# Substitutions in an antibody Fv designed against a HicA family toxin

The target was an addiction module toxin of the HicA family from the Terrabacteria group: MAQRPKRATGRQLVRALERLGWRVDRTKGSHHIMRHPEFRRTTLSIPVHGNQALPIGTLMNILKDAQVDVERFNELV

The starting antibody Fv was: VH: QVQLVESGGGVVQPGRSLRLSCAASGFTISKYPMHWIRQSPGKGLEWVAIIFHFGGYSYYADSVKGRFTISRDNSKNTLYLQMNSLRAEDTAVYYCAKAQGDRRYYFGGTDVWGQGTTVTVSS VL: DIQMTQSPSTLSTSVGDRVTITCRASQSIGSELAWYQQKPGKAPKLLIYKASNLESGVPSRFSGSGSGTEFTLTISSLQPDDFATYYCQQNYFDFTFGQGTKLEIK

Here is the predicted structure of the unmutated complex.
């Protein structure tokens, strides 16, 4: 049964991705640009806007690009 | 060009099932989030379900959770809605719709809608 | 879930008028709001996405504004083709619609 992703801020998502080996490479405006040593051709751009949770479409697209399933994400938030 | 065509609506008794189909042409449904949305005279537009373009993730409005299942067949470029345990309040025109979700981290509105198929649930 | 409330429910107006329709969210949705136009017997048509972006092919007399909990659709000079029902929808989480605003000839 498919779980809904937990609502999460950009900062919470950055922290979850760091636990999976992603690192912040740089910041561009409100976005944290992340890279992973094993996914060298992929960069993630994470909007970080204080306490505002990410829109579900934005969250789901980032999880897709990071190759993180929703169940794993929910464990890390 | 880009088109969605729903089918499978009809008149059924409460407790029965229907399966709706939505045939897409001019784009590949597996590349976009897809929705079912319904409309009734009393309630206006009501979102029913979404299926995401990856992982098979699907979510439902509370009013249909456990009774309805959204799915797709990528080889037929077709979206489905399996509707079980139908109730009078499920009476509506059912639309399928394509999300604008192909830009990175962008998830706008629903830019392509079908013409709708009518479901009537009455004794 | 996030409730969307439109006002007014019905608006009687004349060709050439400036029209403003308001949509309020029960909690902040950032800019994750779309506006749709629907004519009788037709599916809704996307007008505005992400609060203020005009969809391709939509006349420039339509505009959207707002963020957070309060949003506005504006038609700068109403045309005969604009008499329709207008809906807002949030796509922040639950994709809920407003109840609609019917625009009628005065």
């Amino acid at each position: 049964m498919a779980q809904r992703p937990k609502r999460a801020t950009g900062r919470q998502l950055v922290r979850a991705l760091e636990r999976l080996g992603w690192r912040v490479d740089r910041t561009k405006g409100s976005h944290h640009i992340m890279r992973h040593p094993e996914f060298r051709r992929t960069t993630l751009s994470i909007p970080v806007h204080g306490n505002q949770a990410l829109p579900i479409g934005t969250l789901m697209n980032i999880l897709k690009d990071a190759q993180v399933d929703v169940e794993r994400f929910n464990e890390l938030v | 060009q880009v088109q969605l065509v729903e089918s499978g609506g009809g008149v059924v008794q409460p407790g029965r099932s229907l399966r709706l189909s939505c045939a897409a042409s001019g784009f590949t449904i597996s590349k976009y989030p897809m929705h079912w949305i319904r409309q009734s005279p009393g309630k206006g537009l009501e979102w029913v379900a979404i299926i995401f373009h990856f992982g098979g993730y699907s979510y439902y409005a509370d009013s249909v959770k456990g009774r309805f299942t959204i799915s797709r067949d990528n080889s037929k470029n077709t979206l489905y809605l399996q509707m079980n345990s139908l109730r009078a309040e499920d009476t509506a025109v059912y639309y399928c719709a394509k999300a604008q979700g192909d830009r990175r981290y962008y998830f706008g509105g629903t830019d392509v809608w079908g013409q709708g198929t009518t479901v009537t649930v009455s004794s | 879930d996030i409730q969307m409330t439109q006002s007014p429910s019905t608006l009687s107006t004349s060709v050439g008028d400036r029209v403003t329709i308001t949509c309020r969210a029960s909690q902040s949705i950032g800019s994750e709001l779309a506006w749709y136009q629907q004519k009788p017997g037709k599916a809704p048509k996307l007008l505005i996405y992400k609060a203020s972006n005009l969809e391709s092919g939509v006349p420039s007399r339509f505009s959207g504004s707002g963020s957070g909990t309060e949003f506005t659709l504006t038609i700068s000079s109403l045309q005969p083709d604009d008499f329709a029902t207008y809906y807002c929808q949030q796509n922040y989480f639950d994709f809920t619609f407003g109840q609609g605003t019917k625009l009628e000839i005065k």

Residues are numbered sequentially along each chain, and antibody residues carry the prefix VH or VL. All structures were predicted and all outcomes computed from their interfaces, with nothing measured experimentally.

The site centred on a target helix bearing I56, G57, M60, N61 and K64. Beside it lay the target loop containing A53 and P55, and the basic N-terminal segment containing R4 and R7. In the starting model, VH CDR-H2 and CDR-H3 lay against the helix, while VL CDR-L3 spanned the loop, the start of the helix and the N-terminal segment.

## Variant 1: VH F52W

VH F52W, in CDR-H2, was predicted to stabilize the complex. The phenylalanine had rested against target I56 and M60, and the tryptophan kept both while extending over G57. Glycine leaves the helix backbone exposed, and the broader indole probably covered that flat patch better. VH F54 also reached target L63, although VH Y59 and VH R104 lost hydrogen bonds to the target backbone. The substitution was carried forward.

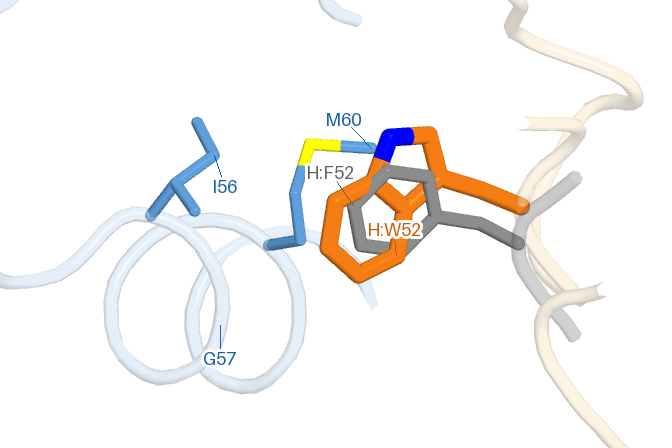
VH F52W, with the old side chain in gray, the new one in orange, and target I56, G57 and M60 in blue. Dashes in these pictures mark polar contacts in a single prediction; only those that persist from model to model count as bonds in the text.

## Variant 2: VL D94I

The prediction for VL D94I, in CDR-L3, was a destabilized complex. The aspartate had formed a salt bridge with target R4, whereas the isoleucine only lay against that residue. This nonpolar contact apparently did not repay the lost charge pairing, even with new hydrogen bonds from VH Y59 and VH Y60 to the target's N-terminal segment. The aspartate stayed.

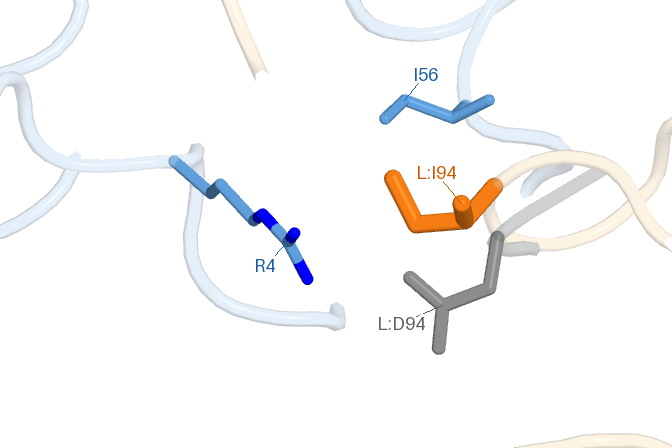
VL D94I beside target R4 and I56.

## Variant 3: VH Y105R

VH Y105R, in CDR-H3, left predicted stability about the same. The tyrosine had touched target S45, T58 and I62 and made hydrogen bonds to S45 and T58. The arginine found no lasting partner, while VH Y57 gained a hydrogen bond to target E71. The contacts did not readily explain why so much could be lost at so little cost. The substitution was not kept.

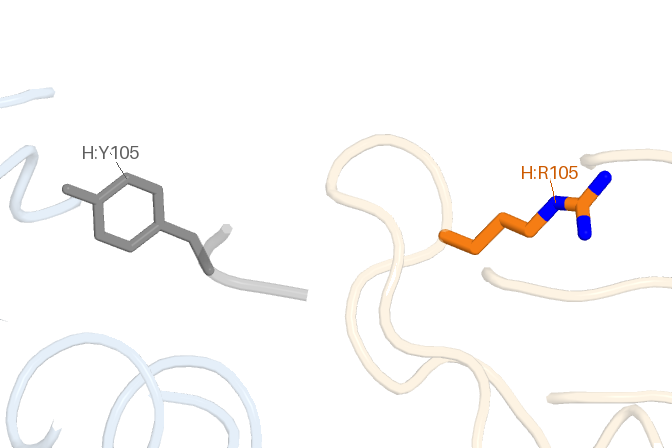
VH Y105R, with the old binder laid onto the new pose and no target residue near enough to draw.

## Variant 4: VH F54L/VH Y59S/VL Y92F

Together, VH F54L/VH Y59S/VL Y92F were predicted to destabilize the complex greatly. In the best design so far, VH F54 had contacted target L63 and K64, and VH Y59 had contacted target R4. VL Y92 had covered target A53 and P55, with hydrogen bonds to R7 and the backbones of A53 and I56. The variant could not be placed reliably on the target, so its contacts were unknown. Removing aromatic rings and a tyrosine hydroxyl may have loosened several parts of the site at once, but no single substitution could be blamed. All were discarded.

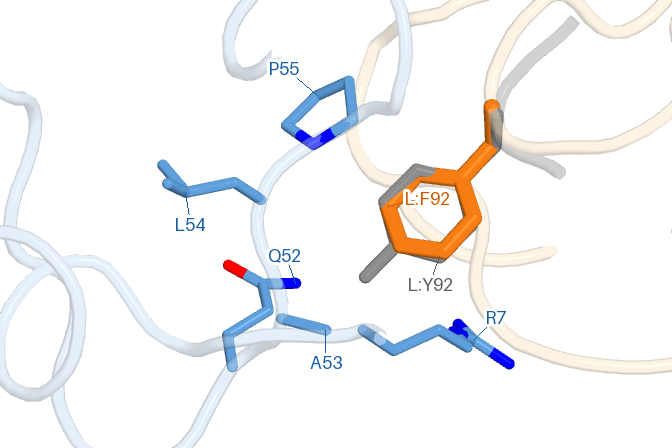
VL Y92F with target R7, Q52, A53, L54 and P55.

## Variant 5: VL F93Y

Predicted stability was essentially unchanged by VL F93Y. This CDR-L3 phenylalanine had lain against target R4 and R7, and the tyrosine kept only R7, while VH Y57 picked up target A2. The added hydroxyl made no hydrogen bond to the target and seemed to offer little, so the phenylalanine remained.

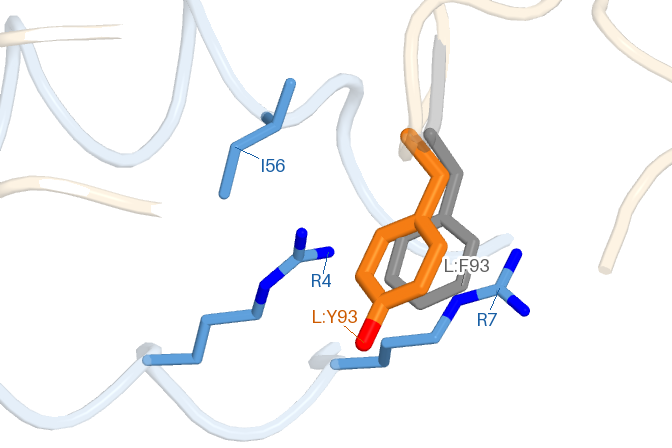
VL F93Y near target R4, R7 and I56.

## Variant 6: VL D94F

VL D94F was predicted to stabilize the complex. The salt bridge to target R4 gave way to a ring touching both R4 and I56. The backbone of framework residue VH Y60 gained a hydrogen bond to target R4, while some packing elsewhere disappeared, including that of VL F95 against target I56.

Isoleucine had produced the same VH Y60 bond without reaching target I56. The advantage therefore probably lay in the ring's ability to bridge the arginine and the helix, which hydrophobicity alone did not provide. VL D94F joined VH F52W in the best design so far.

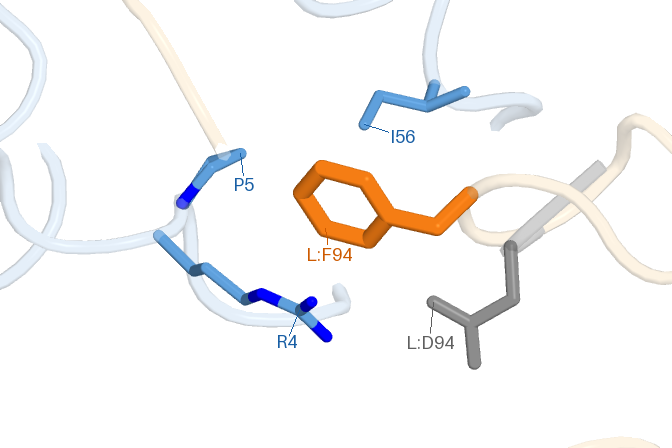
VL D94F with target R4, P5 and I56.

## Variant 7: VL F94P

A large destabilization was predicted for VL F94P. The proline kept neither of the ring's contacts with target R4 and I56. The backbone hydrogen bond between VL Y92 and target I56 also disappeared, as did the bonds from VH Y60 to target R4 and from VL Q27 to target R7. Proline restricts backbone geometry and may have distorted CDR-L3. New contacts from VH H53 and VH Y59 did not compensate, and the variant was dropped.

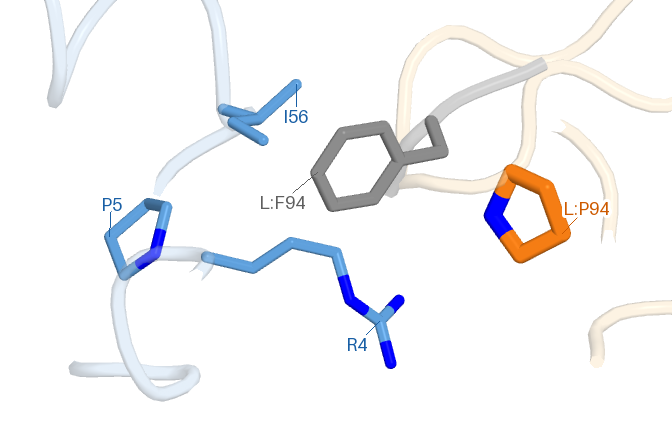
VL F94P with target R4, P5 and I56.

## Variant 8: VH S58A

VH S58A made no appreciable difference to predicted stability. Serine and alanine both merely grazed target A2, suggesting that the hydroxyl at this CDR-H2 position mattered little. The best design so far was unchanged.

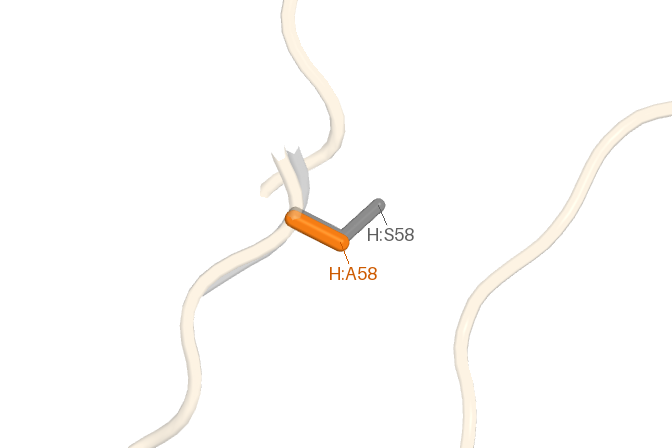
VH S58A, with no target residue close enough to be drawn.

## Variant 9: VH R104K/VL Y92F/VL F94P

The combination VH R104K/VL Y92F/VL F94P was predicted to destabilize the complex severely. VH R104 had made a backbone hydrogen bond to target N61, and the lysine instead bonded to the backbone of target T43. VL F92 touched target R7, A53, L54 and P55 but lacked the tyrosine's hydrogen bonds to A53 and I56. VL P94 again lost hold of target R4 and I56. Proline alone had caused a large loss and could have accounted for this one, leaving the other substitutions' effects unresolved. None was retained.

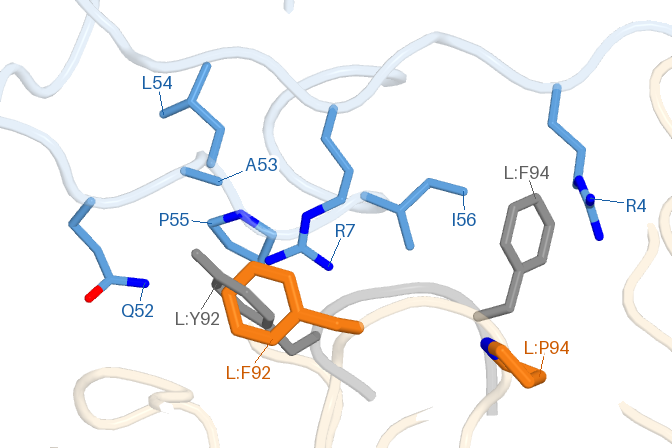
VL Y92F/VL F94P with target R4, R7 and the stretch from Q52 to I56.

## Variant 10: VH F54Y/VH Y59E/VL F94N

With VH F54Y/VH Y59E/VL F94N, the complex was predicted to be destabilized, and the pose shifted. VH Y54 kept target K64, exchanged M60 for L63 and V68, and hydrogen-bonded to the V68 backbone. VH E59 formed a salt bridge with target R4 in place of the tyrosine's broad contact from A2 to P5. VL N94 had no stable contact, and VH Y57 moved off target V70. The new polar interactions seemed a poor trade for the aromatic packing, although individual effects could not be separated. The variant was set aside.

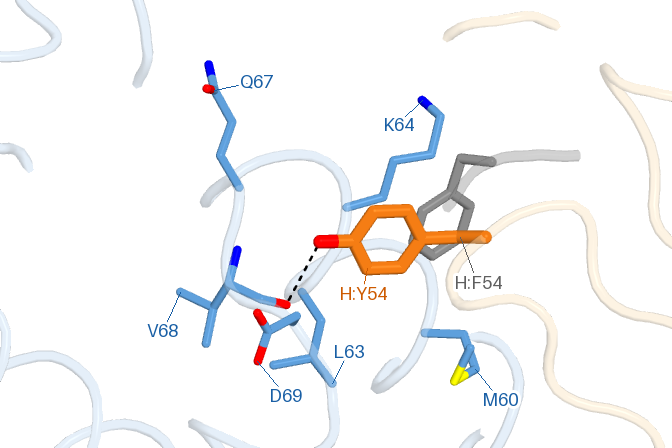
VH F54Y among target M60, L63, K64, Q67, V68 and D69.

## Variant 11: VH F54V/VH S58Y/VH Y59S

VH F54V/VH S58Y/VH Y59S, all in CDR-H2, were predicted to destabilize the complex sharply. They removed the ring at VH 54 from target M60 and K64, added bulk at VH 58 near target A2, and took away the VH 59 tyrosine that had lined target A2 to P5. No dependable binding arrangement emerged. As in variant 4, losing the rings at VH 54 and VH 59 together was a plausible but unproven cause. Nothing was carried forward.

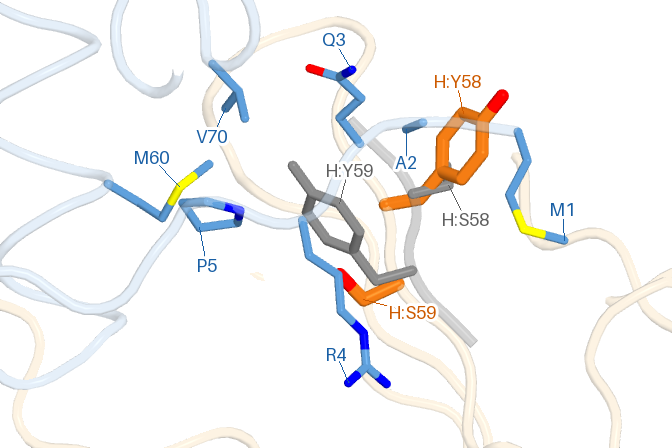
VH S58Y/VH Y59S with target M1 to P5, M60 and V70.

## Variant 12: VH R104S

The complex was predicted to be about as stable with VH R104S as without it. The arginine's backbone hydrogen bond to target N61 became a glancing contact, suggesting that this CDR-H3 residue contributed little. The serine was not adopted.

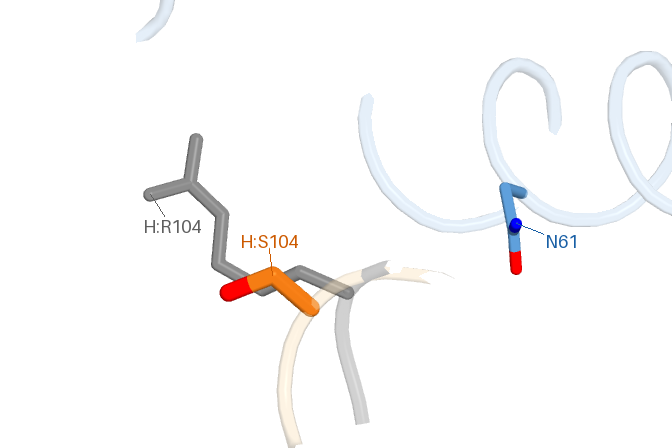
VH R104S beside target N61.

## Variant 13: VH S58A/VH F107I/VL F93W

VH S58A/VH F107I/VL F93W were jointly predicted to stabilize the complex. VH A58 still only brushed target A2. In CDR-H3, VH I107 touched target G57, where the phenylalanine no longer had a consistent contact. VL F93 had contacted only target R7, but the tryptophan reached P5, K6, R7, I56 and L59, while VH Y59 released target P5.

An indole can lie along the aliphatic parts of basic residues while also meeting hydrophobic ones, which suited this junction of the N-terminal segment and helix. Its contribution was not isolated, however. All three substitutions entered the best design so far.

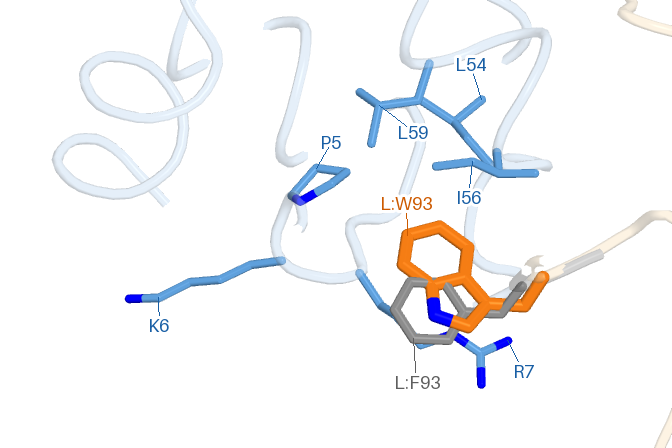
VL F93W with target P5, K6, R7, L54, I56 and L59.

## Variant 14: VH I107D

VH I107D was predicted neither to stabilize nor to destabilize the complex appreciably. The aspartate lost the contact with target G57 and formed no steady replacement. Tolerance of a charge suggested a peripheral position, and the isoleucine stayed.

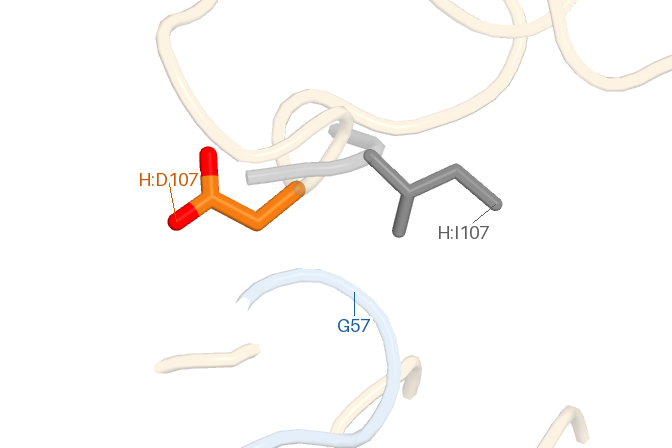
VH I107D near target G57.

## Variant 15: VH I107V

Predicted stability held steady with VH I107V. The shorter side chain no longer reached target G57 consistently, while VH Y59 regained target P5. The contact made by VH I107 again appeared dispensable, and the valine was not kept.

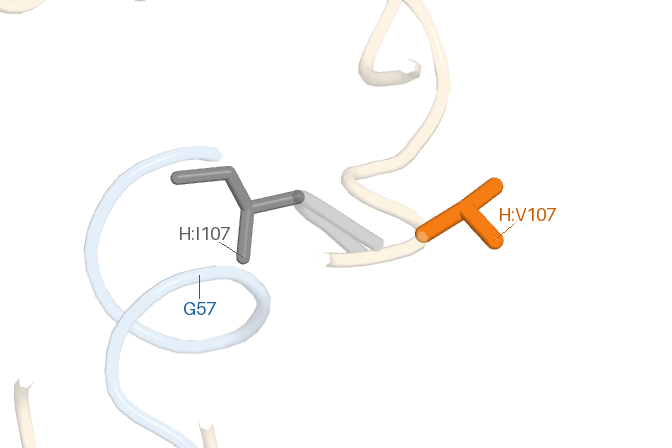
VH I107V near target G57.

## Variant 16: VL F94D

VL F94D, a return to the starting residue, was predicted to destabilize the complex. The salt bridge with target R4 came back at the expense of the ring's packing against R4 and I56. VH Y60 lost its bond to target R4, and VL W93 lost target L59 but gained a backbone bond to R4. This mirrored variant 6 and supported the inference that a bridging ring suited this position better than a complementary charge. The phenylalanine was retained.

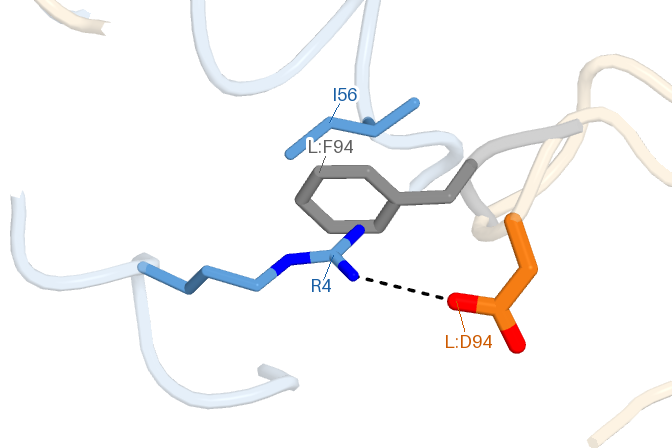
VL F94D beside target R4 and I56.

## The final design

The best design overall was variant 13, carrying VH F52W/VH S58A/VH F107I/VL F93W/VL D94F. It was predicted to form a far more stable complex than the starting Fv, with a confidently modelled interface.

Its sequence was: VH: QVQLVESGGGVVQPGRSLRLSCAASGFTISKYPMHWIRQSPGKGLEWVAIIWHFGGYAYYADSVKGRFTISRDNSKNTLYLQMNSLRAEDTAVYYCAKAQGDRRYYIGGTDVWGQGTTVTVSS VL: DIQMTQSPSTLSTSVGDRVTITCRASQSIGSELAWYQQKPGKAPKLLIYKASNLESGVPSRFSGSGSGTEFTLTISSLQPDDFATYYCQQNYWFFTFGQGTKLEIK

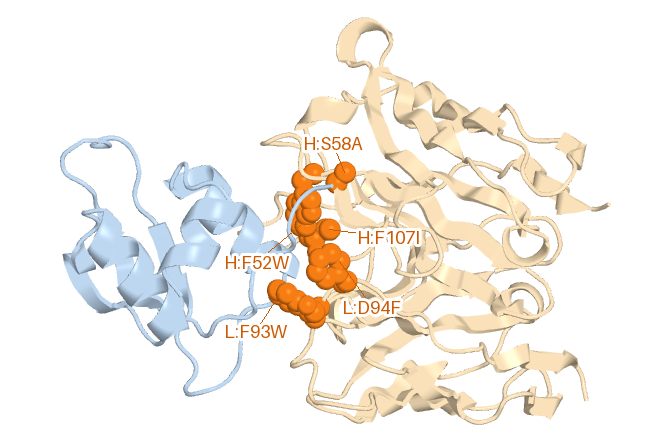
The final complex, with the target in pale blue, the binder in pale orange and side chains that differ from the start as orange spheres.

## What this target wants from a binder

The predictions favored broad aromatic side chains around target I56 and the neighbouring N-terminal segment. The clearest cases were tryptophan at VH 52, covering target I56, G57 and M60, and phenylalanine at VL 94, bridging target R4 and I56. Tryptophan at VL 93 belonged to a favorable combination, whereas tyrosine there was neutral.

They also favored keeping VH F54 against the helix, VH Y59 along the N-terminal segment and VL Y92 on target A53 and P55, although that evidence came only from combined substitutions. VH Y57 contacted target M60, D69 and V70 but was never varied. VH 58, 104, 105 and 107 tolerated the single substitutions tried.

The predictions argued against proline at VL 94 in particular, and against isoleucine or aspartate there. They also disfavored the combinations that shrank both VH 54 and VH 59. Although the target's N-terminal segment was basic, designs that met target R4 with aromatic rings fared better in the models than those that paired it with an acidic side chain.